The surface this binder covers has two faces: a helical stretch that carries a tyrosine and several acidic side chains, and beside it a pair of strands that offer greasy side chains, a histidine and a glutamate. It belongs to an HTH (helix-turn-helix) domain protein from Natrialba magadii, and the binder is a nanobody. Nobody has measured binding here: the structures and the outcomes below are all computed predictions.

Target sequence: MSHSMQATSPRTTPDGHSDDKLAADGDADKLLSILTDTDCRAILETITDTDDYLSASEVSDSCDVPLSTTYRKLDLLTDAAVLEERLRIRRSGQHVSEYTQKLDEISIAIEMDGGVAVELTQ
Starting nanobody: QVQLQESGGGLVQAGGSLRLSCAASGSTIIGYYMGWYRQAPGKQRELVAVISARVPGEADSVKGRFTISRDNAKNTVYLQMDSLRPEDTAVYYCNAQERSGNGENYWGQGTQVTVSS

The two are predicted to dock like this:
């Protein structure tokens, strides 16, 4: 299974990385609340230790978070572009989503005007 | 339990388009894989498309012609059907598969799609 492609980082070098800069408003606040959530951190840690896709059941079993909670947190992490999802369509009709790391780095800076900047590198 | 009601079926000429809708009630669709199946007379029911929270997947026979989507705020799933062919004629069923638990499946009543030459 391939790693996520790296994204542009406009603050340091013009390589192949991309940075998304968030102000300390709705998007930044949402991301920070996700990253302080104990279950989200446990899930993220489980997935980042793996160089492949994991199903919600595999994540739930590995980090001991109930499956329904795991799905809710996986949805939050995927909506925030922290994780990437793929859908496995089964011949039996029992479909399952699998998840992997998409985001490589999060940088937090306190700016001169008192704002908080959050940068994402994929 | 989630309850599903399809709409948007009908008679259409080959090459035409239809959009099917599946309105859900009794439960939010957020906890389900949502899908469309079809059954032609004398044939087994077959998967047409499925969508998770974010990711669609269409069967090879309809890929590029059919597009599944969902609108969680409206509790509704859609199947956009373009470039219709006579072999697409079938009853189309909406399906909801629980993501957790036993993976229970819930089905709508079906909507007829008829594609004429």
């Amino acid at each position: 299974m391939s790693h996520s492609m790296q994204a542009t980082s406009p603050r340091t070098t013009p390589d192949g990385h991309s940075d998304d800069k968030l102000a300390a408003d709705g998007d930044a606040d949402k991301l920070l609340s996700i990253l302080t959530d104990t279950d989200c951190r446990a899930i993220l840690e489980t997935i980042t230790d793996t160089d492949d896709y994991l199903s919600a059941s595999e994540v739930s079993d590995s980090c001991d978070v109930p499956l329904s909670t795991t799905y809710r947190k996986l949805d939050l992490l995927t909506d925030a572009a922290v994780l990437e999802e793929r859908l496995r369509i089964r011949r039996s009709g029992q479909h399952v989503s699998e998840y992997t790391q998409k985001l490589d780095e999060i940088s937090i800076a306190i700016e001169m005007d008192g704002g908080v900047a959050v940068e994402l590198t994929q | 339990q989630v309850q599903l009601q399809e709409s948007g079926g009908g008679l259409v000429q080959a090459g035409g388009s239809l959009r099917l809708s599946c309105a859900a009630s009794g439960s939010t669709i957020i906890g389900y894989y949502m899908g469309w199946y079809r059954q032609a007379p004398g044939k087994q029911r077959e998967l047409v498309a499925v969508i998770s929270a974010r990711v669609p997947g269409e069967a090879d026979s309809v890929k590029g012609r059919f597009t599944i989507s969902r609108d969680n705020a409206k509790n509704t799933v859609y199947l956009q059907m373009d470039s219709l062919r006579p072999e697409d004629t079938a009853v189309y069923y909406c399906n909801a598969q629980e993501r957790s638990g036993n993976g229970e499946n819930y089905w709508g009543q079906g909507t007829q799609v008829t594609v004429s030459s």

Residues are numbered sequentially along each chain. In the starting model, binder Tyr33 (CDR1) lies against target Leu87, His95 and Val96 and hydrogen-bonds to Tyr71 and to the backbone of Ser97. In CDR2, Val50 and Val55 lean on the strands, Ser52 hydrogen-bonds to target Glu85, and Arg54 forms a salt bridge with target Asp79. In CDR3, Gln97 meets target Gln94 and His95, Arg99 pairs with target Asp75, and Ser100 sits on target Leu67. Each trial alters the best design so far. If the variant is predicted to be better, all its replacements are carried forward; otherwise all are dropped.

Q: Is the Tyr33Pro/Ile51Lys/Arg99Asn variant worse at binding than the best design so far?
A: Yes, far worse, by prediction. The model finds no reliable placement for any of the three new side chains. Before the change, Tyr33 bridges target Tyr71 and the strands, Arg99 pairs with target Asp75, and Ile51 (CDR2) only skims target Leu87. Proline has neither the ring nor the hydroxyl of tyrosine, which may be part of the loss, but three replacements together cannot be separated.

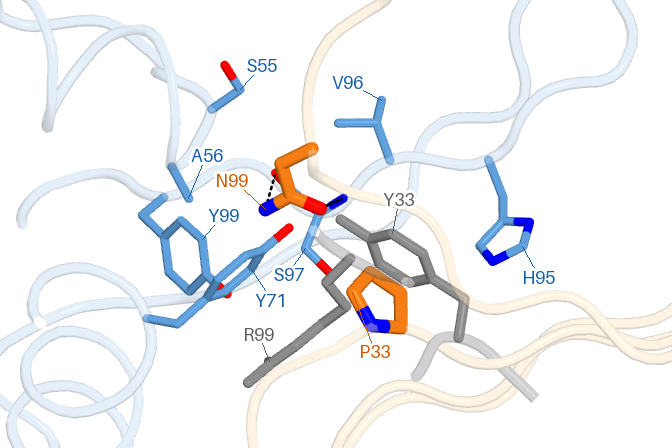
Tyr33Pro and Arg99Asn near target Tyr71, His95, Val96 and Ser97, with the old side chain in gray, the new one in orange and the target's residues in blue. The close-ups each come from a single predicted structure, whose polar contacts are dashed; some don't hold up in repeat predictions, and the text doesn't count them.

Q: Does the Tyr33Val/Ile51Val variant bind the target more tightly than the best design so far does?
A: No, it is predicted to bind far less tightly. Val33 keeps only the contact with target His95 and gives up those with Tyr71, Leu87, Val96 and Ser97. Val51 still just grazes target Leu87, as Ile51 does. The likeliest reason is that valine is too small to cover what the tyrosine ring covers.

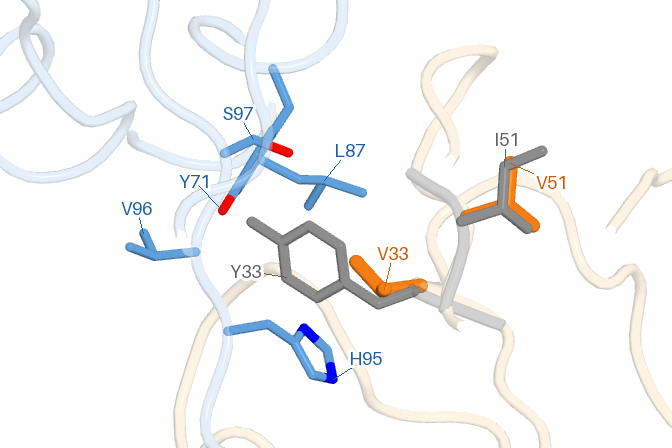
Tyr33Val and Ile51Val beside target Tyr71, Leu87, His95, Val96 and Ser97.

Q: Does Tyr33Arg/Val55Ile improve complementarity at the interface with the target?
A: No, predicted binding worsens by a large margin. Neither new side chain can be placed with confidence. Tyr33 normally rests among target Leu87, His95 and Val96, while Val55 (CDR2) touches target Glu85 and Leu87. A charged arginine probably suits that partly greasy patch poorly, though the share owed to Ile55 is unknown.

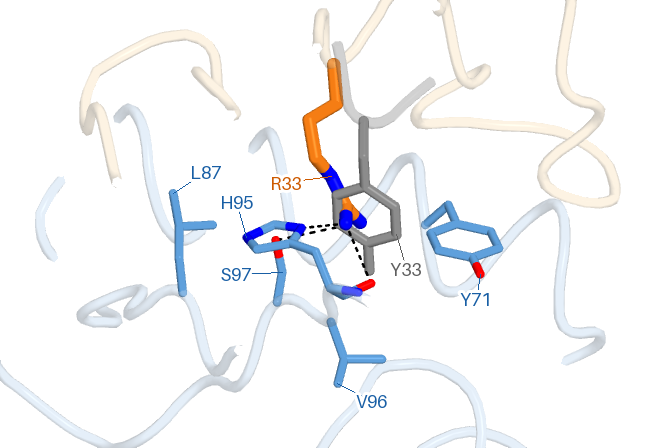
Tyr33Arg beside target Tyr71, Leu87, His95, Val96 and Ser97.

Q: I would be grateful to learn whether the Ala53Asn/Val55Ala variant is expected to keep, gain or lose binding to the target.
A: It is likely to keep it, at about the same level. Ala53 (CDR2) has only slight contact with target Asp75 and Glu85; Asn53 settles against Asp75 and hydrogen-bonds to Asp79. Ala55, though smaller than valine, still touches target Glu85 and Leu87 and reaches Arg86. The contacts do not explain why these additions bring no predicted gain. Neither replacement is carried forward.

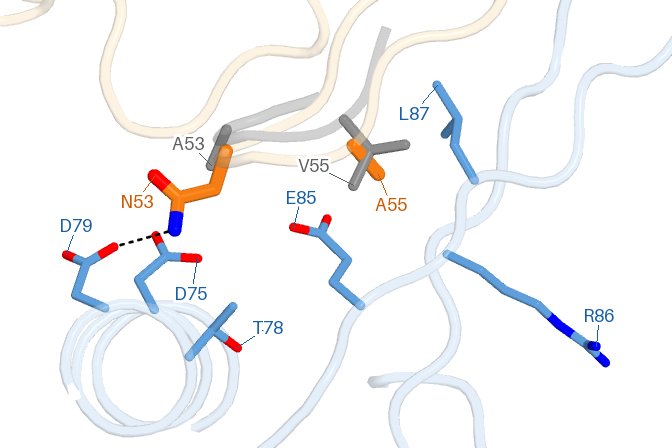
Ala53Asn and Val55Ala near target Asp75, Thr78, Asp79, Glu85, Arg86 and Leu87.

Q: How should the Arg54Lys/Ser100Lys variant be ranked against the best design so far in binding the target?
A: Far below it, according to the prediction. The modelled positions of both lysines are too uncertain to read. Arg54 starts out paired with target Asp79, and lysine keeps that positive charge. Ser100 starts out on target Leu67, a nonpolar side chain, so a charged lysine there is a plausible source of trouble, though not a proven one.

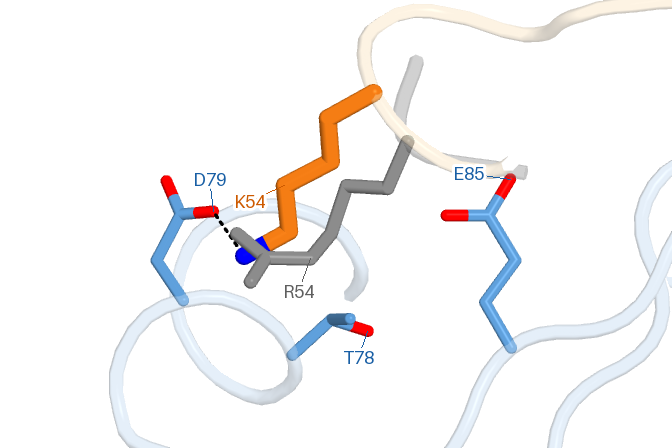
Arg54Lys near target Thr78, Asp79 and Glu85.

Q: Is binding to the target preserved in the Ile51Trp/Ser52Lys/Arg54Leu variant?
A: No, it is predicted to be greatly reduced. None of the three CDR2 side chains gets a dependable position. They replace a light touch on target Leu87 (Ile51), a hydrogen bond to target Glu85 (Ser52) and a salt bridge with target Asp79 (Arg54). Tryptophan is much bulkier than isoleucine and may crowd the loop, but no single replacement can be blamed.

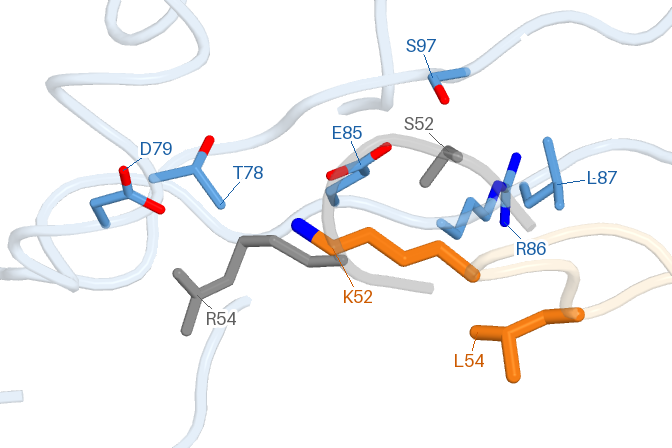
Ser52Lys and Arg54Leu, laid onto the earlier design's pose, near target Thr78, Asp79, Glu85, Arg86, Leu87 and Ser97.

Q: Is the Val55Leu/Gly103Asp variant worse at binding than the best design so far?
A: Yes, far worse in the prediction. Val55 fits against target Glu85 and Leu87, and Gly103 (CDR3) comes close to target Gln94; their substitutes cannot be located with any certainty. Leucine is larger than valine, so a shortage of room at position 55 is one possible reason. The new negative charge at 103 is not tested separately.

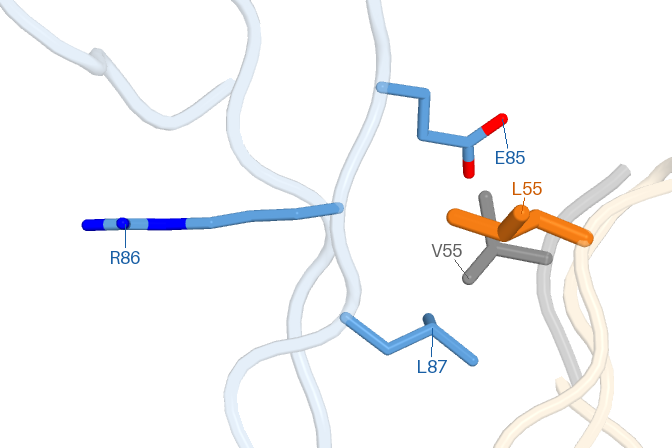
Val55Leu near target Glu85, Arg86 and Leu87.

Q: Does the Ala53Asn/Pro56Thr variant bind the target more tightly than the best design so far does?
A: Yes, more tightly, the prediction says, and both replacements are carried forward. Asn53 again lies against target Asp75 and hydrogen-bonds to Asp79. Pro56 (CDR2) has no lasting contact with the target, and Thr56 comes only marginally near Leu87. A polar side chain plausibly suits the acidic patch, yet Asn53 made the same contacts in the level trial with Ala55, so the gain cannot be assigned to it alone.

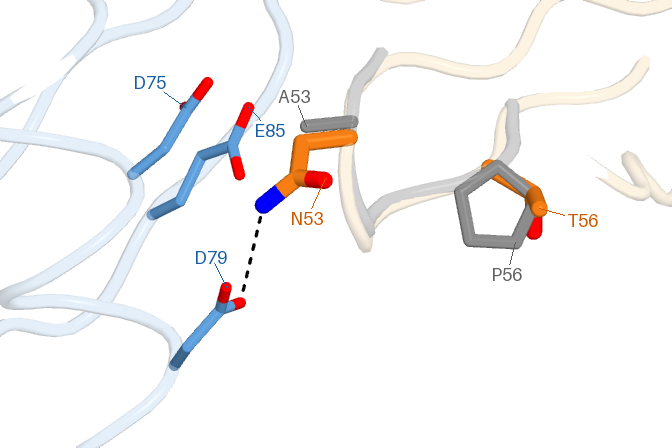
Ala53Asn and Pro56Thr near target Asp75, Asp79 and Glu85.

Q: Does Arg54Tyr/Arg99Tyr improve complementarity at the interface with the target?
A: No, predicted binding worsens severely. Both tyrosines are left without a trustworthy position. The arginines they replace each form a salt bridge, Arg54 with target Asp79 and Arg99 with target Asp75, and Arg99 also lies on target Tyr71. Tyrosine cannot supply the positive charge facing Asp75, which may be costly; the pair of replacements leaves this unresolved.

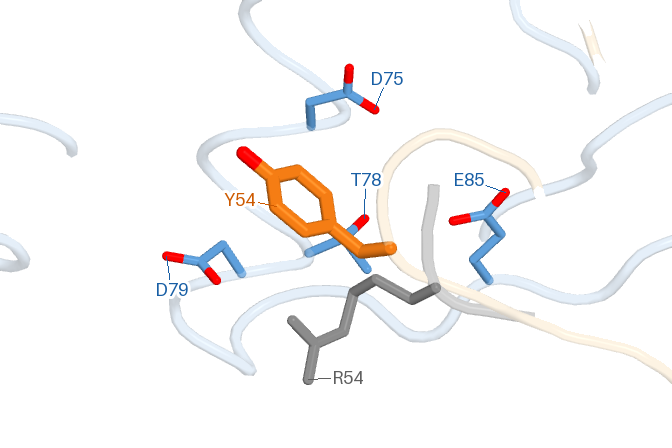
Arg54Tyr near target Asp75, Thr78, Asp79 and Glu85.

Q: I would be grateful to learn whether the Tyr33Val/Val55Ile/Gln97Leu variant is expected to keep, gain or lose binding to the target.
A: It is likely to lose a great deal of binding. The model cannot fix any of the three new side chains in place. At stake are the Tyr33 contacts with target Leu87, His95, Val96 and Ser97, the Val55 contacts with Glu85 and Leu87, and those of Gln97 with Gln94 and His95. The side chain of Gln97 hydrogen-bonds to the backbone of target His95; leucine cannot, which may contribute.

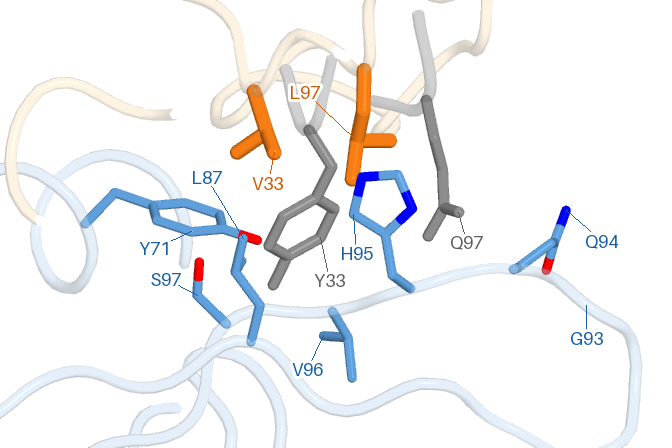
Tyr33Val and Gln97Leu near target Tyr71, Leu87, Gly93, Gln94, His95, Val96 and Ser97.

Q: How should the Tyr33Trp/Ser52Gln variant be ranked against the best design so far in binding the target?
A: Far below it, as predicted. Tryptophan keeps an aromatic character at 33, and glutamine keeps a polar one at 52, yet neither is modelled in a position worth trusting. Both are larger than the residues they replace, so crowding against target Leu87, which Tyr33 and Ser52 both touch, is a reasonable guess.

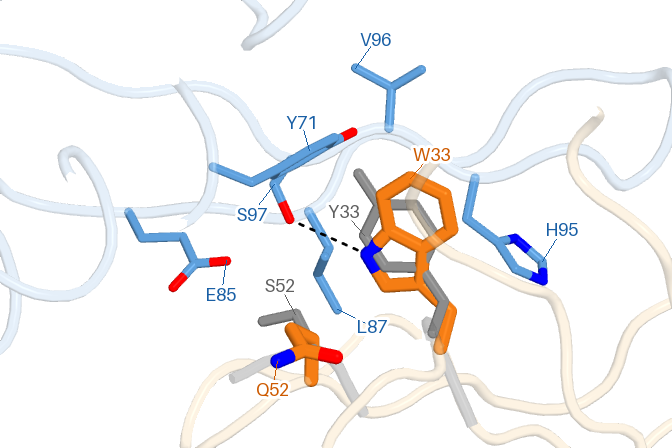
Tyr33Trp and Ser52Gln near target Tyr71, Glu85, Leu87, His95, Val96 and Ser97.

Q: Is binding to the target preserved in the Arg54Tyr/Gly103Asn variant?
A: No, it is predicted to be reduced, by a plain but not drastic margin. Tyr54 rests on target Thr78 and Asp79 but has no salt bridge, while Asn103 gains contact with target Gln94. Nearby, Asn53 swaps its hydrogen bond from target Asp79 to Asp75. With losses and gains side by side, the contacts do not settle the cause.

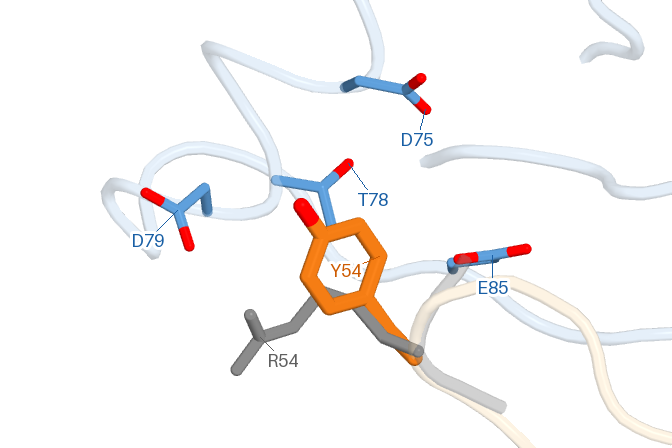
Arg54Tyr near target Asp75, Thr78, Asp79 and Glu85.

Q: Is the Tyr33Phe/Arg99Asn variant worse at binding than the best design so far?
A: Yes, far worse, the prediction indicates. Phe33 keeps its place against target Leu87, His95, Val96 and Ser97, losing only the hydrogen bond to the Ser97 backbone. Asn99 still touches target Tyr71 but loses the salt bridge with Asp75 and the backbone hydrogen bond to Tyr71. Losing a positive charge opposite an acid is the more likely reason.

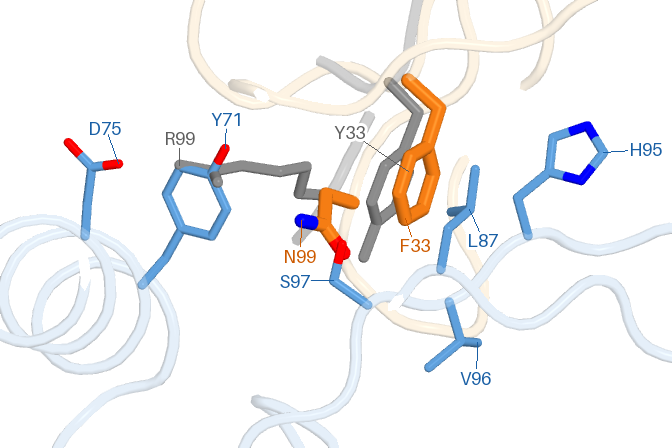
Tyr33Phe and Arg99Asn near target Tyr71, Asp75, Leu87, His95, Val96 and Ser97.

Q: Does the Ser52Asp/Arg99His variant bind the target more tightly than the best design so far does?
A: No, it is predicted to bind far less tightly. Asp52 hydrogen-bonds to target Ser97 but puts a negative charge close to target Glu85, where Ser52 made a hydrogen bond. His99 stays on target Tyr71 without the salt bridge to Asp75. Repulsion between like charges at Glu85 probably hurts, alongside whatever the change at 99 costs.

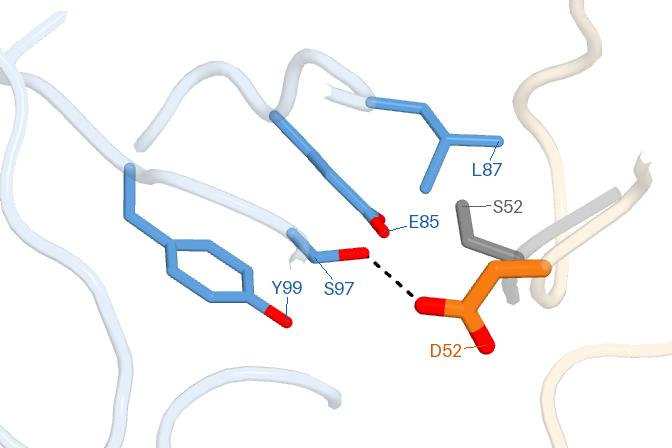
Ser52Asp near target Glu85, Leu87, Ser97 and Tyr99.

Q: Does Tyr33Phe/Arg54Trp improve complementarity at the interface with the target?
A: No, predicted binding is about unchanged, so both replacements are dropped. Phe33 holds the same target neighbors as Tyr33 without the hydrogen bond to Ser97. Trp54 gives up the salt bridge with target Asp79 and lies over Thr78 and Asp79. The retained aromatic ring at 33 may be what matters most there, since this pairing tolerates the missing hydroxyl.

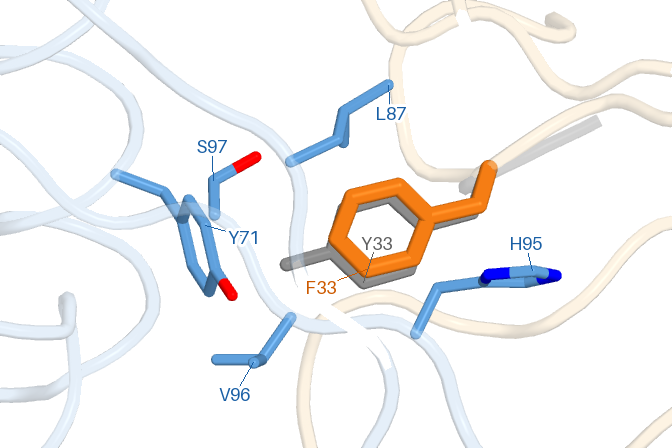
Tyr33Phe near target Tyr71, Leu87, His95, Val96 and Ser97.

Q: I would be grateful to learn whether the Asn53His/Val55Ala variant is expected to keep, gain or lose binding to the target.
A: It is likely to gain binding, and both replacements are carried forward. His53 keeps the hydrogen bond to target Asp79 and now lies against both Asp75 and Asp79. Ala55 touches target Glu85 and Arg86, and its backbone hydrogen-bonds to Glu85. Histidine can carry a positive charge, which would suit two acids, but the gain belongs to the pair.

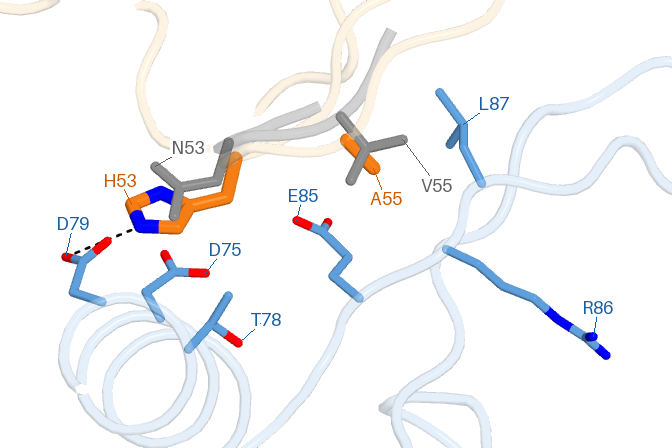
Asn53His and Val55Ala near target Asp75, Thr78, Asp79, Glu85, Arg86 and Leu87.

Q: How should the Arg54Thr/Gly57Tyr/Ser100Ile variant be ranked against the best design so far in binding the target?
A: Above it, by prediction, and all three replacements are carried forward. Thr54 loses the salt bridge with target Asp79 but adds a side-chain hydrogen bond to Glu85. Tyr57 (CDR2) reaches target Ile89, which Gly57 does not. Ile100 covers target Leu67, Ser68 and Tyr71, where Ser100 has only fleeting contact. The added nonpolar contact may outweigh the lost charge pair; the three shares remain unknown.

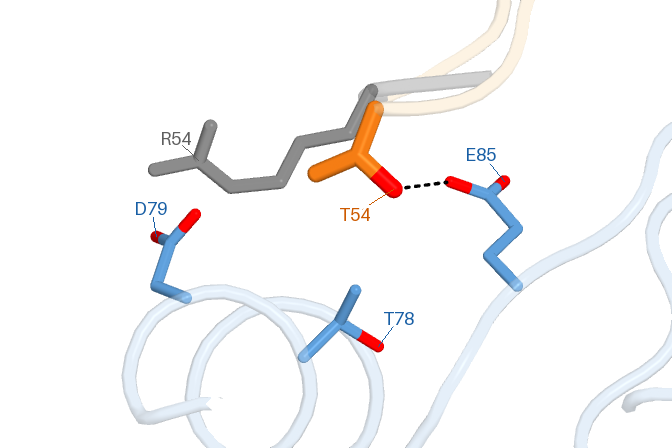
Arg54Thr near target Thr78, Asp79 and Glu85.

Q: Is binding to the target preserved in the Ala55Tyr/Ile100Val variant?
A: No, it is predicted to be reduced, plainly though not drastically. Tyr55 still meets target Glu85, Arg86 and Leu87 but loses the backbone hydrogen bond to Glu85. Val100 no longer reaches target Ser68. Elsewhere, Val50 loses target Ile89, and Gln97 its hydrogen bond to the Gly93 backbone. The bulk of tyrosine may disturb the fit, with the smaller valine a second suspect.

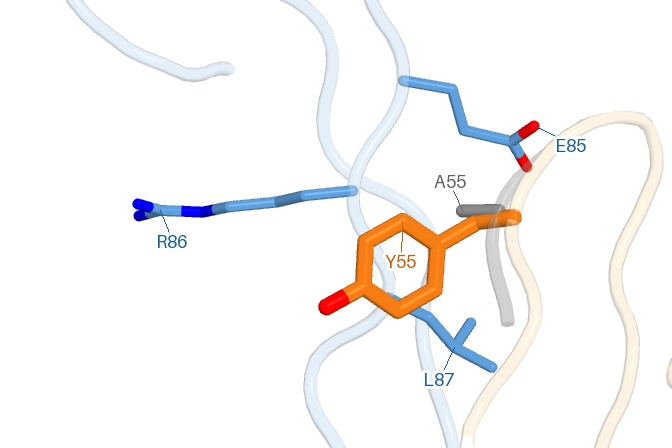
Ala55Tyr near target Glu85, Arg86 and Leu87.

Q: Is the Ile51Phe/Arg99Val variant worse at binding than the best design so far?
A: Yes, far worse, in the model's estimate. Val99 keeps the backbone hydrogen bond and the contact with target Tyr71, so what disappears at 99 is the salt bridge with Asp75. Phe51 remains only marginally near target Leu87. The missing charge is the clearest candidate, although Phe51 changes at the same time.

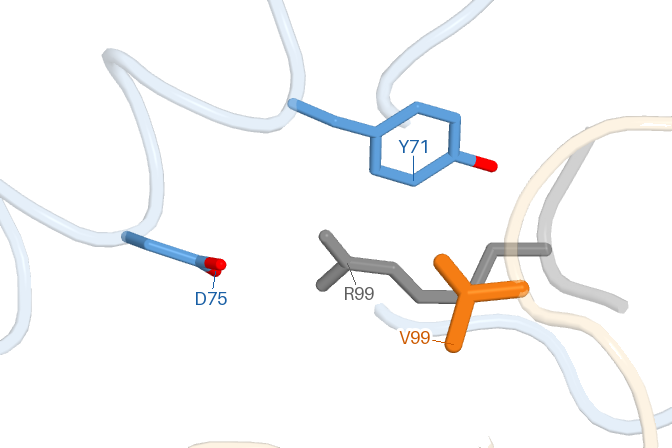
Arg99Val near target Tyr71 and Asp75.

The best design overall is therefore the one carrying Ala53His, Arg54Thr, Val55Ala, Pro56Thr, Gly57Tyr and Ser100Ile, and it is predicted to bind far better than the start.

Final nanobody: QVQLQESGGGLVQAGGSLRLSCAASGSTIIGYYMGWYRQAPGKQRELVAVISHTATYEADSVKGRFTISRDNAKNTVYLQMDSLRPEDTAVYYCNAQERIGNGENYWGQGTQVTVSS

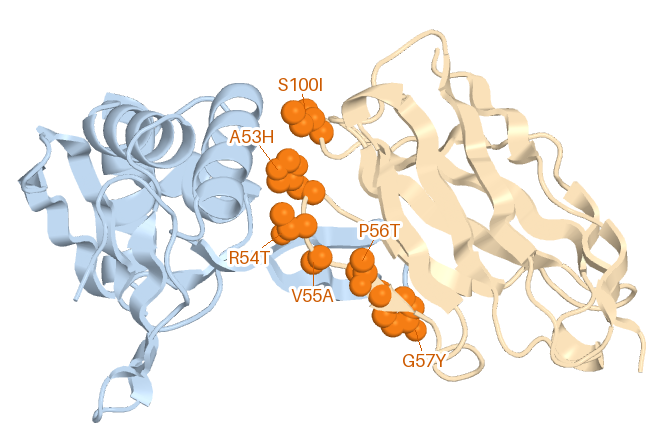
The whole final complex, with the target in pale blue, the binder in pale orange and the side chains that differ from the start as orange spheres.

What does this target want from a binder? The predictions favor an aromatic ring at 33, set against target Leu87, His95 and Val96. Tyrosine serves throughout, and phenylalanine holds level in one pairing; proline, valine, arginine and tryptophan all appear in variants that fall far behind.

They also favor arginine at 99, facing target Asp75. Asparagine, tyrosine, histidine and valine each accompany a large predicted loss, always with another replacement present. Serine at 52, beside target Glu85, looks worth keeping: lysine, glutamine and aspartate all sit in losing variants, and aspartate adds a like charge. Ile51 and Gln97 are also best left alone, on thinner evidence.

At 55, small is the safer choice. Alanine appears in a level variant and a better one, while isoleucine, leucine and tyrosine appear only in worse ones. At 53, a polar side chain that can meet target Asp75 and Asp79 is favored, with histidine in the final design. Position 54 is more forgiving: threonine is in the final design and tryptophan holds level, so the salt bridge with target Asp79 seems dispensable. At 100, a nonpolar side chain such as isoleucine suits target Leu67 and Tyr71, and lysine is best avoided. Tyrosine at 57 adds contact with target Ile89, though its own contribution is never isolated.